Researcher: The starting design is a 66-residue helical minibinder against ATP synthase subunit delta from the Terrabacteria group.

Target: MLDLWKEITMNHELAMRYGQSLFDIAKEKNCVDIFLKEVQELKSVIEKEAGFVKVLMAVRINRQEKHDFLNRLFKDKIQKELLNFVHLIVDRKRVPYLIDSLEAYEELAYEALKIKLAVVYSARLLTDDQIAKVKGKLEQNSGFQVLLRNEVDESLIAGIKVKMGNQVIDISTQYEIEQLKQRLLKGVRG

Starting design: DAEEFIKELEKKLEKFQGDDKEDIEAVYTFVRILIKMDPENFADAFRIAQKIAERIKKEKKEEEKQ

Modelled complex:
Amino acid sequence: MLDLWKEITMNHELAMRYGQSLFDIAKEKNCVDIFLKEVQELKSVIEKEAGFVKVLMAVRINRQEKHDFLNRLFKDKIQKELLNFVHLIVDRKRVPYLIDSLEAYEELAYEALKIKLAVVYSARLLTDDQIAKVKGKLEQNSGFQVLLRNEVDESLIAGIKVKMGNQVIDISTQYEIEQLKQRLLKGVRG
Amino acid sequence: DAEEFIKELEKKLEKFQGDDKEDIEAVYTFVRILIKMDPENFADAFRIAQKIAERIKKEKKEEEKQ
């Protein structure tokens, strides 16, 4: 039990250190935004291709074969420094932490780019124009660029609820609901 | 062609016993991903897989001598 707890804590620290290292490279190259997009593409490939991590961990597939595999898949598709980072993770036998390391990079990149992820919950799907108005309000209030996603929560009677980062912003007060509603209704297409 | 390739690879790897299951699955996954993401080079993916399988077989023979 105690050893498992220490291992979980150490694994998180290692992922943060690798993510920080990748971020430092991206910042030095002024490519934080480019690396972010490519990190997300790389994560998508890993998640969609079952066993991708297993290939990189396989004992009988040697180091050069793993490098050739990665090069064939990603050379000319991602920055060479990001590809080299993946090679380093493979060489150090840290492949189980690859996804967590990429996610640590994303958090650092979002902060550096002043981007906040937000979800707006509403009783019915919002139109694109309504989403843009909520996004604009959130950006004005926070000073950050906001990436906004809409999800339906039918338990909401007459308002919306916004989750931004780890915070939940309840704008269901009667006054706030009416003001936001008026702004959203102006965007409804007929 | 991809299905025929996988069957041929499986036949070459059947010689490995239960301890080699992960290695066999890894080689199949390696090839499947290459074919899917780089389909214009299907024949090259096949050659790469054959080289890996032959190298694994050679290494296992050398391990048995030691």

How does it sit?

Modeller: All the structures and binding outcomes here are computed predictions, not measurements. The binder's second helix lays Phe30, Ile33 and Leu34 across a hydrophobic patch formed by target Phe52, Val55, Ile61, Phe69 and Leu73. Salt bridges surround it: binder Lys36 pairs with target Glu49, binder Arg55 with target Glu65, and several acidic binder residues with target Arg60 and Arg72. Each round mutates the incumbent, the best design so far.

Researcher: What does I33F do?

Modeller: It is predicted to be harmful. Binder Ile33 nestles against target Glu49, Phe52, Phe69 and Leu73, and with phenylalanine the binder cannot be placed reliably. The ring may be too bulky for that spot.

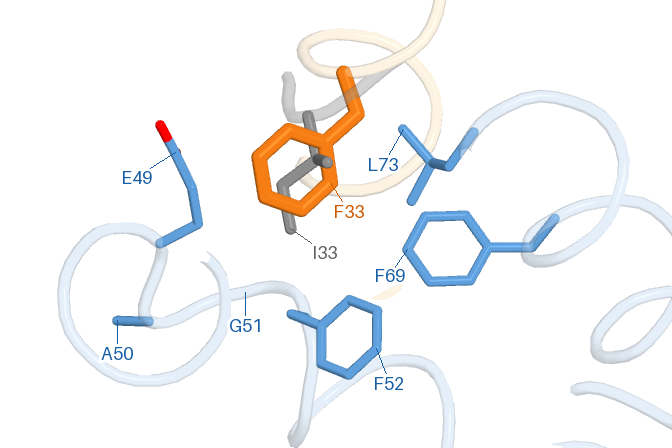
I33F near target Glu49, Phe52, Phe69 and Leu73, with the old side chain gray, the new one orange and target residues blue. Here and below, any dashes link polar atoms that lie close in one sampled model; the description keeps to bonds found in a majority of the models.

Researcher: And E25D/L34F/E59P/E63S?

Modeller: The set is predicted to be deleterious. Binder Leu34 rests on target Phe69, Arg72 and Leu73, while binder Glu59 and Glu63 pair with target Arg60. No dependable complex emerges afterwards. Lost charges, a larger ring or proline disrupting the third helix could each be responsible.

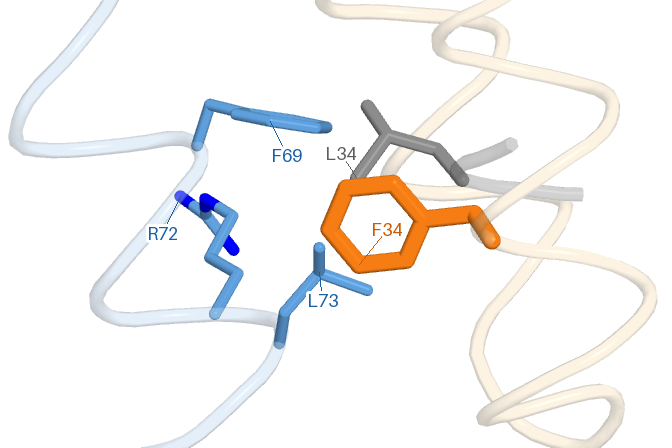
L34F beside target Phe69, Arg72 and Leu73.

Researcher: How about F30L/N41D/R55M/K60T?

Modeller: This is predicted to be very harmful. It shrinks binder Phe30, which covers target Val55, Ile61 and Phe69, and removes binder Arg55, which bonds to target Glu65 and the Arg60 backbone. The mutant's position is uncertain, and no single mutation can be blamed.

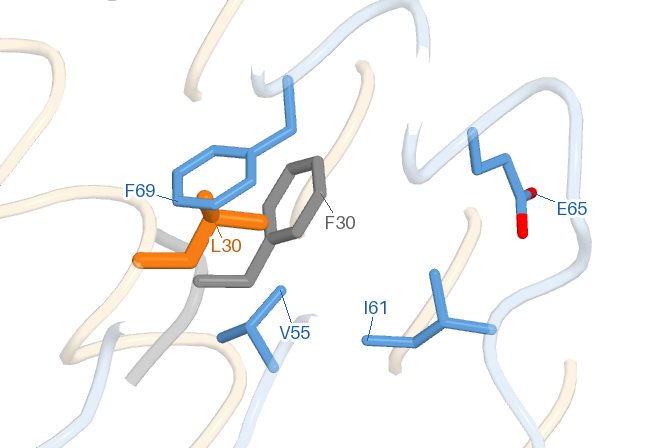
F30L with target Val55, Ile61, Glu65 and Phe69.

Researcher: What happens with I52Y?

Modeller: It is predicted to be deleterious, so the starting design remains the incumbent. Ile52, on the binder's third helix, leans on target Glu65. Tyrosine leaves the binding arrangement unresolved, perhaps because an aromatic ring fits poorly there.

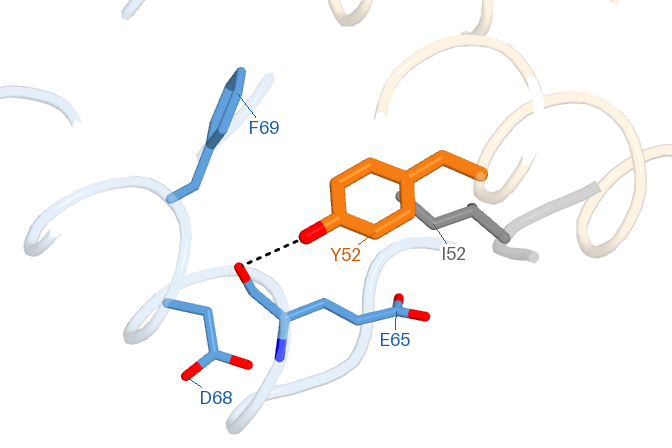
I52Y near target Glu65, Asp68 and Phe69.

Researcher: And F30M?

Modeller: That is predicted to be helpful, and it becomes the incumbent. Methionine keeps the contacts with target Val55, Ile61 and Phe69, and binder Ile48 now reaches target Arg72. A long, flexible hydrophobic chain may let the helices settle more comfortably than the rigid ring does.

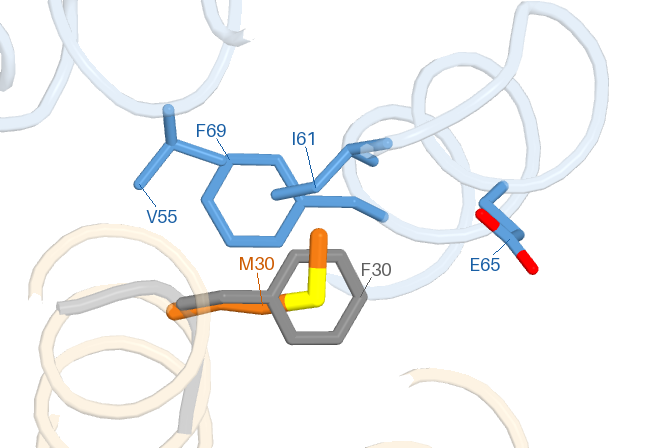
F30M among target Val55, Ile61, Glu65 and Phe69.

Researcher: What does I33A give?

Modeller: It is predicted to be harmful. Alanine still touches target Glu49 and Phe69 but no longer reaches Phe52 or Leu73, and nearby packing shifts. Taken with the phenylalanine result, this suggests a space that needs filling but tolerates little extra bulk.

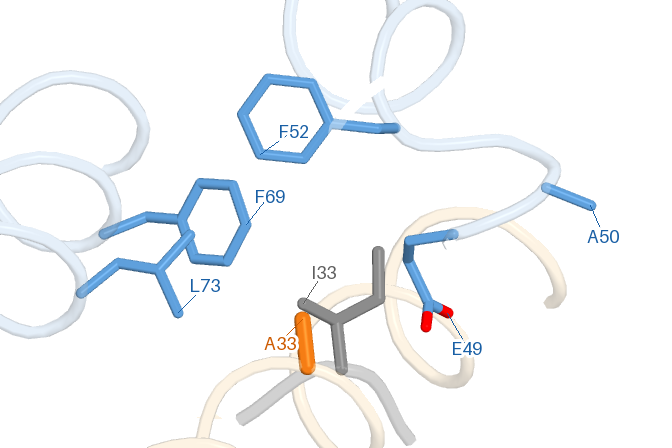
I33A facing target Glu49, Phe52, Phe69 and Leu73.

Researcher: How does E22D/A26F/I33M/I56V fare?

Modeller: The combination is predicted to be deleterious. Binder Met33 keeps isoleucine's partners, and Phe26 gains packing on target Lys54, Ala58 and Ile61. However, binder Met30 loses target Ile61, and the shorter Val56 only grazes target Arg60. The new ring may compete with Met30, though this round cannot isolate that.

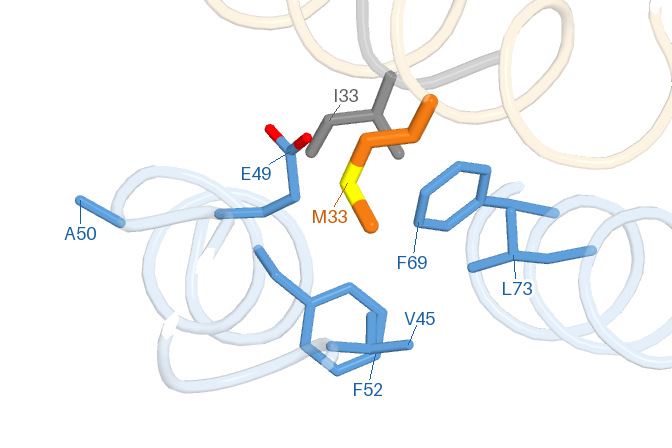
I33M alongside target Glu49, Phe52, Phe69 and Leu73.

Researcher: What about F5L/T29S?

Modeller: The pair is predicted to be beneficial and is carried forward with F30M. Position 5, on the binder's first helix, has no lasting target contact either way. At binder position 29, serine keeps target Gly51 but gives up Val55, and binder Ile33 now also meets Gly51. Dropping a methyl group might allow a closer approach, but Leu5 could matter through the binder's own fold.

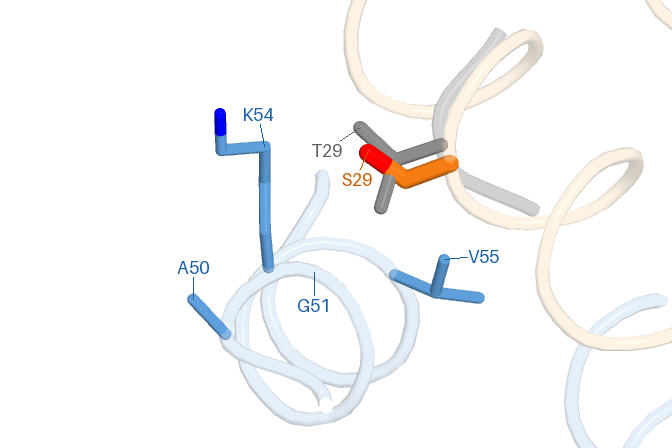
T29S near target Ala50, Gly51, Lys54 and Val55.

Researcher: And E25Y/A26T/I33H/D44Y?

Modeller: These are predicted to be strongly deleterious. Histidine puts a polar ring into the hydrophobic patch and loses target Leu73. Binder Tyr44 lies against target Arg72 but cannot form aspartate's salt bridge, and binder Met30 again loses target Ile61. Any of these could contribute.

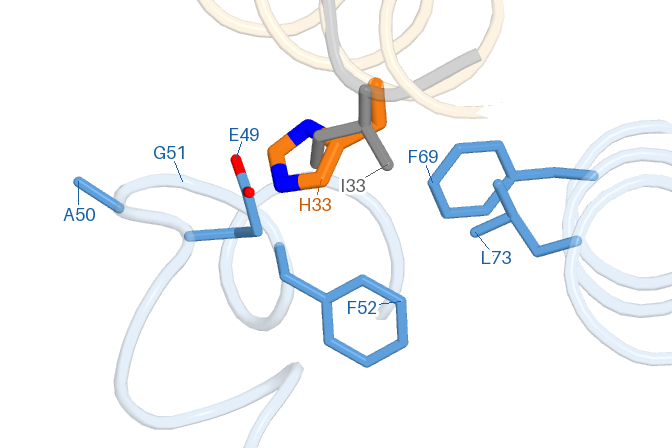
I33H with target Glu49, Gly51, Phe52, Phe69 and Leu73.

Researcher: What does K60Y change?

Modeller: It is predicted to be neutral, and the incumbent stays. Binder Lys60 lies against target Arg60, positive beside positive, whereas tyrosine hardly makes contact. Relief from repulsion may offset the lost packing, or the position may matter little.

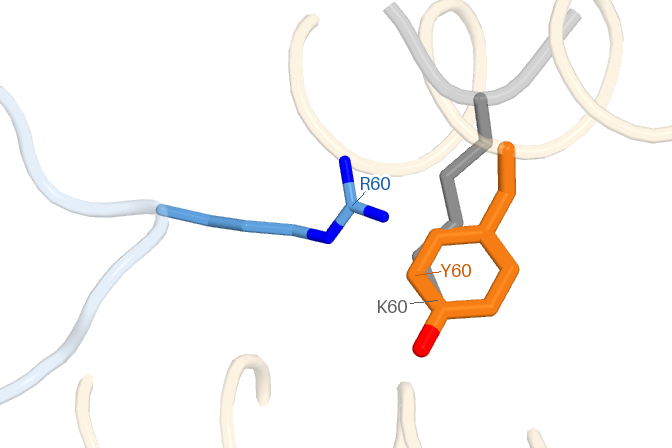
K60Y next to target Arg60.

Researcher: How about M30L/L34H/I48R/E63M?

Modeller: That round is predicted to be very harmful. Binder Leu30 misses target Ile61, and His34 loses target Arg72. Binder Arg48 gains a salt bridge to target Asp68 but brings a positive charge close to Arg72, while binder Met63 forfeits the bridge to target Arg60. Thinner packing and poorer charge matching plausibly combine.

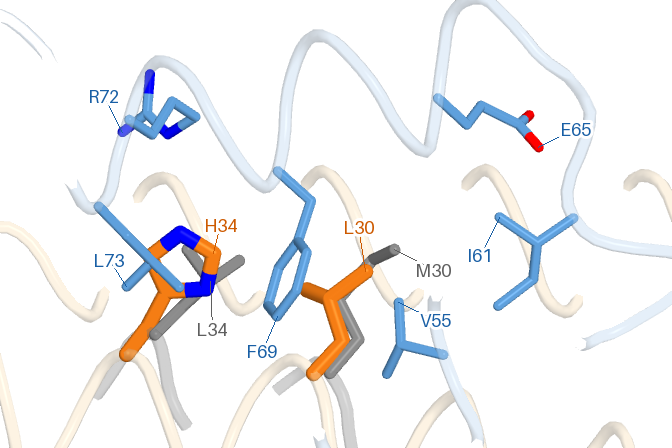
L34H and M30L with target Val55, Ile61, Phe69, Arg72 and Leu73.

Researcher: And A26I/K36Y/M37F/R55N?

Modeller: Together they are predicted to be severely deleterious. The binder gives up the charges that pair with target Glu49 and Glu65, and gains bulk at Ala26, by target Lys54, and Met37, by target Val45 and Leu73. Without a trustworthy placement, lost salt bridges and crowding remain guesses.

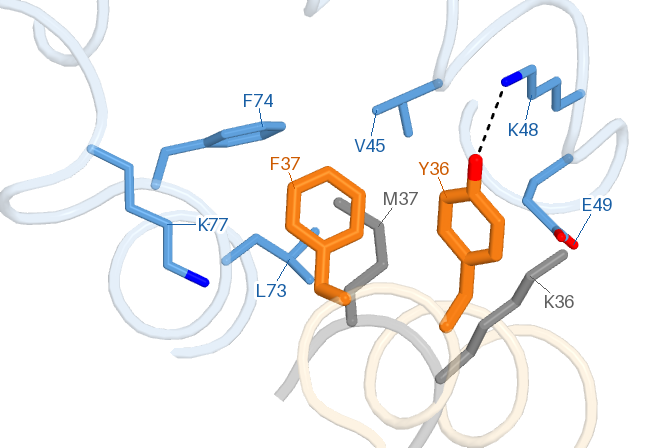
M37F and K36Y near target Val45, Glu49, Leu73 and Lys77.

Researcher: What comes of L34D/D44S?

Modeller: It is predicted to be harmless, though it is not adopted. Binder Asp34 keeps target Phe69, loses Leu73 and forms a salt bridge with Arg72, just as binder Ser44 lets go of that arginine. One acid appears to stand in for the other, suggesting that position 34 borders both hydrophobic and charged surface.

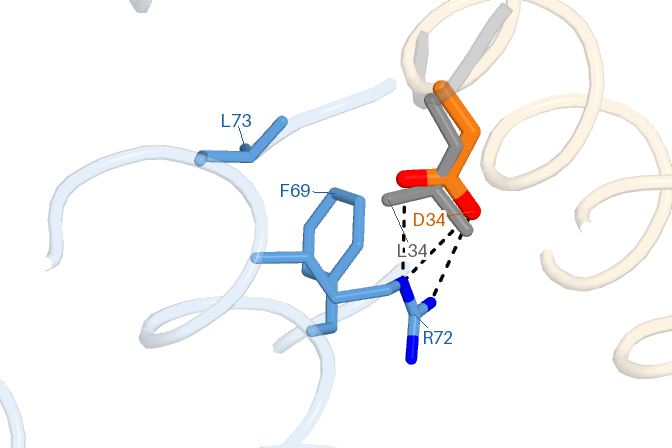
L34D beside target Phe69, Arg72 and Leu73.

Researcher: And S29A/I52H?

Modeller: This pair is predicted to be highly deleterious. Binder Ala29 still meets target Gly51. Binder His52 keeps target Glu65, adds Ile61, and forms hydrogen bonds to Glu65 and the Arg60 backbone. These contacts look favorable and do not explain the result.

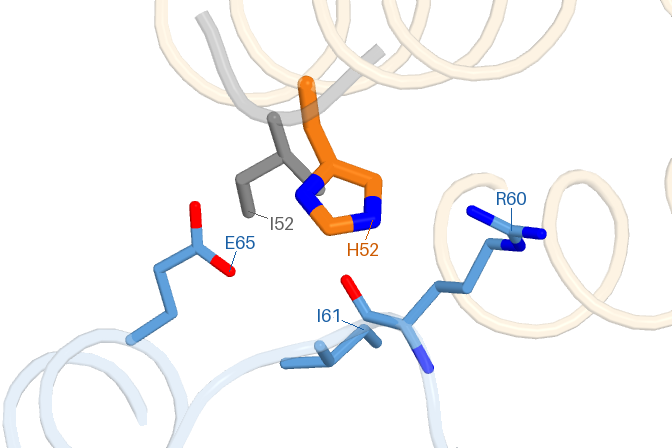
I52H among target Arg60, Ile61 and Glu65.

Researcher: What about K15E/M37A/A49V/I56W?

Modeller: The set is predicted to be beneficial and becomes the incumbent. Binder Trp56 lies against target Arg60, as isoleucine does, and adds a hydrogen bond to its backbone. Binder Asp20 now pairs with that arginine while Asp23 and Glu59 lose their bridges to it, and Asp23 bonds to the backbone of target Val59. Binder Ala37 largely relinquishes methionine's contacts with target Val45, Leu73 and Lys77, and positions 15 and 49 stay off the interface. The rearrangement around the target loop may account for the gain, but no mutation is tested separately.

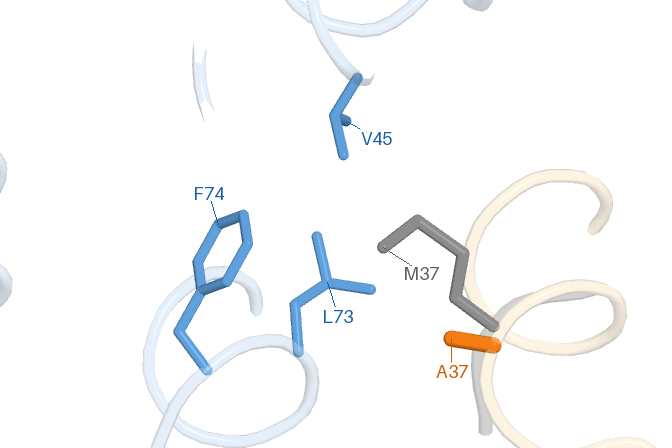
M37A near target Val45, Leu73 and Phe74.

Researcher: Which design is best overall?

Modeller: This incumbent, carrying F5L/K15E/T29S/F30M/M37A/A49V/I56W. Relative to the start, those mutations together are predicted to be highly beneficial, and the interface is modelled with confidence.

Final design: DAEELIKELEKKLEEFQGDDKEDIEAVYSMVRILIKADPENFADAFRIVQKIAERWKKEKKEEEKQ

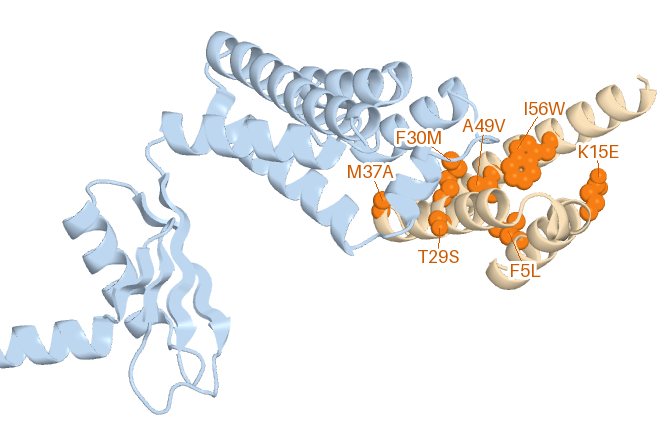
The final complex, with the target pale blue, the binder pale orange and side chains that differ from the start as orange spheres.

Researcher: So what does this target want from a binder?

Modeller: The predictions favor well-fitted, nonaromatic hydrophobic side chains on the binder's second helix. Single mutations support Met30, over target Val55, Ile61 and Phe69, and Ile33, reaching target Phe52, Phe69 and Leu73. Binder Leu34 completes that patch, although aspartate is tolerated together with D44S. Small Ser29 against target Gly51 and large Trp56 against target Arg60 are favored too, but only as parts of combinations.

Around the patch, the favored design matches charges: binder Asp20 with target Arg60, Asp44 with target Arg72, Lys36 with target Glu49, and Arg55 with target Glu65. It also keeps aliphatic Ile48 and Ile52 against target Arg72 and Glu65.

The predictions argue against shrinking binder Ile33 or putting rings at positions 33 or 52. Less certainly, since the evidence comes from combinations, they disfavor leucine at 30, enlarging Ala26 and removing Arg55. Extra hydrogen bonds alone are no reason to expect tighter binding.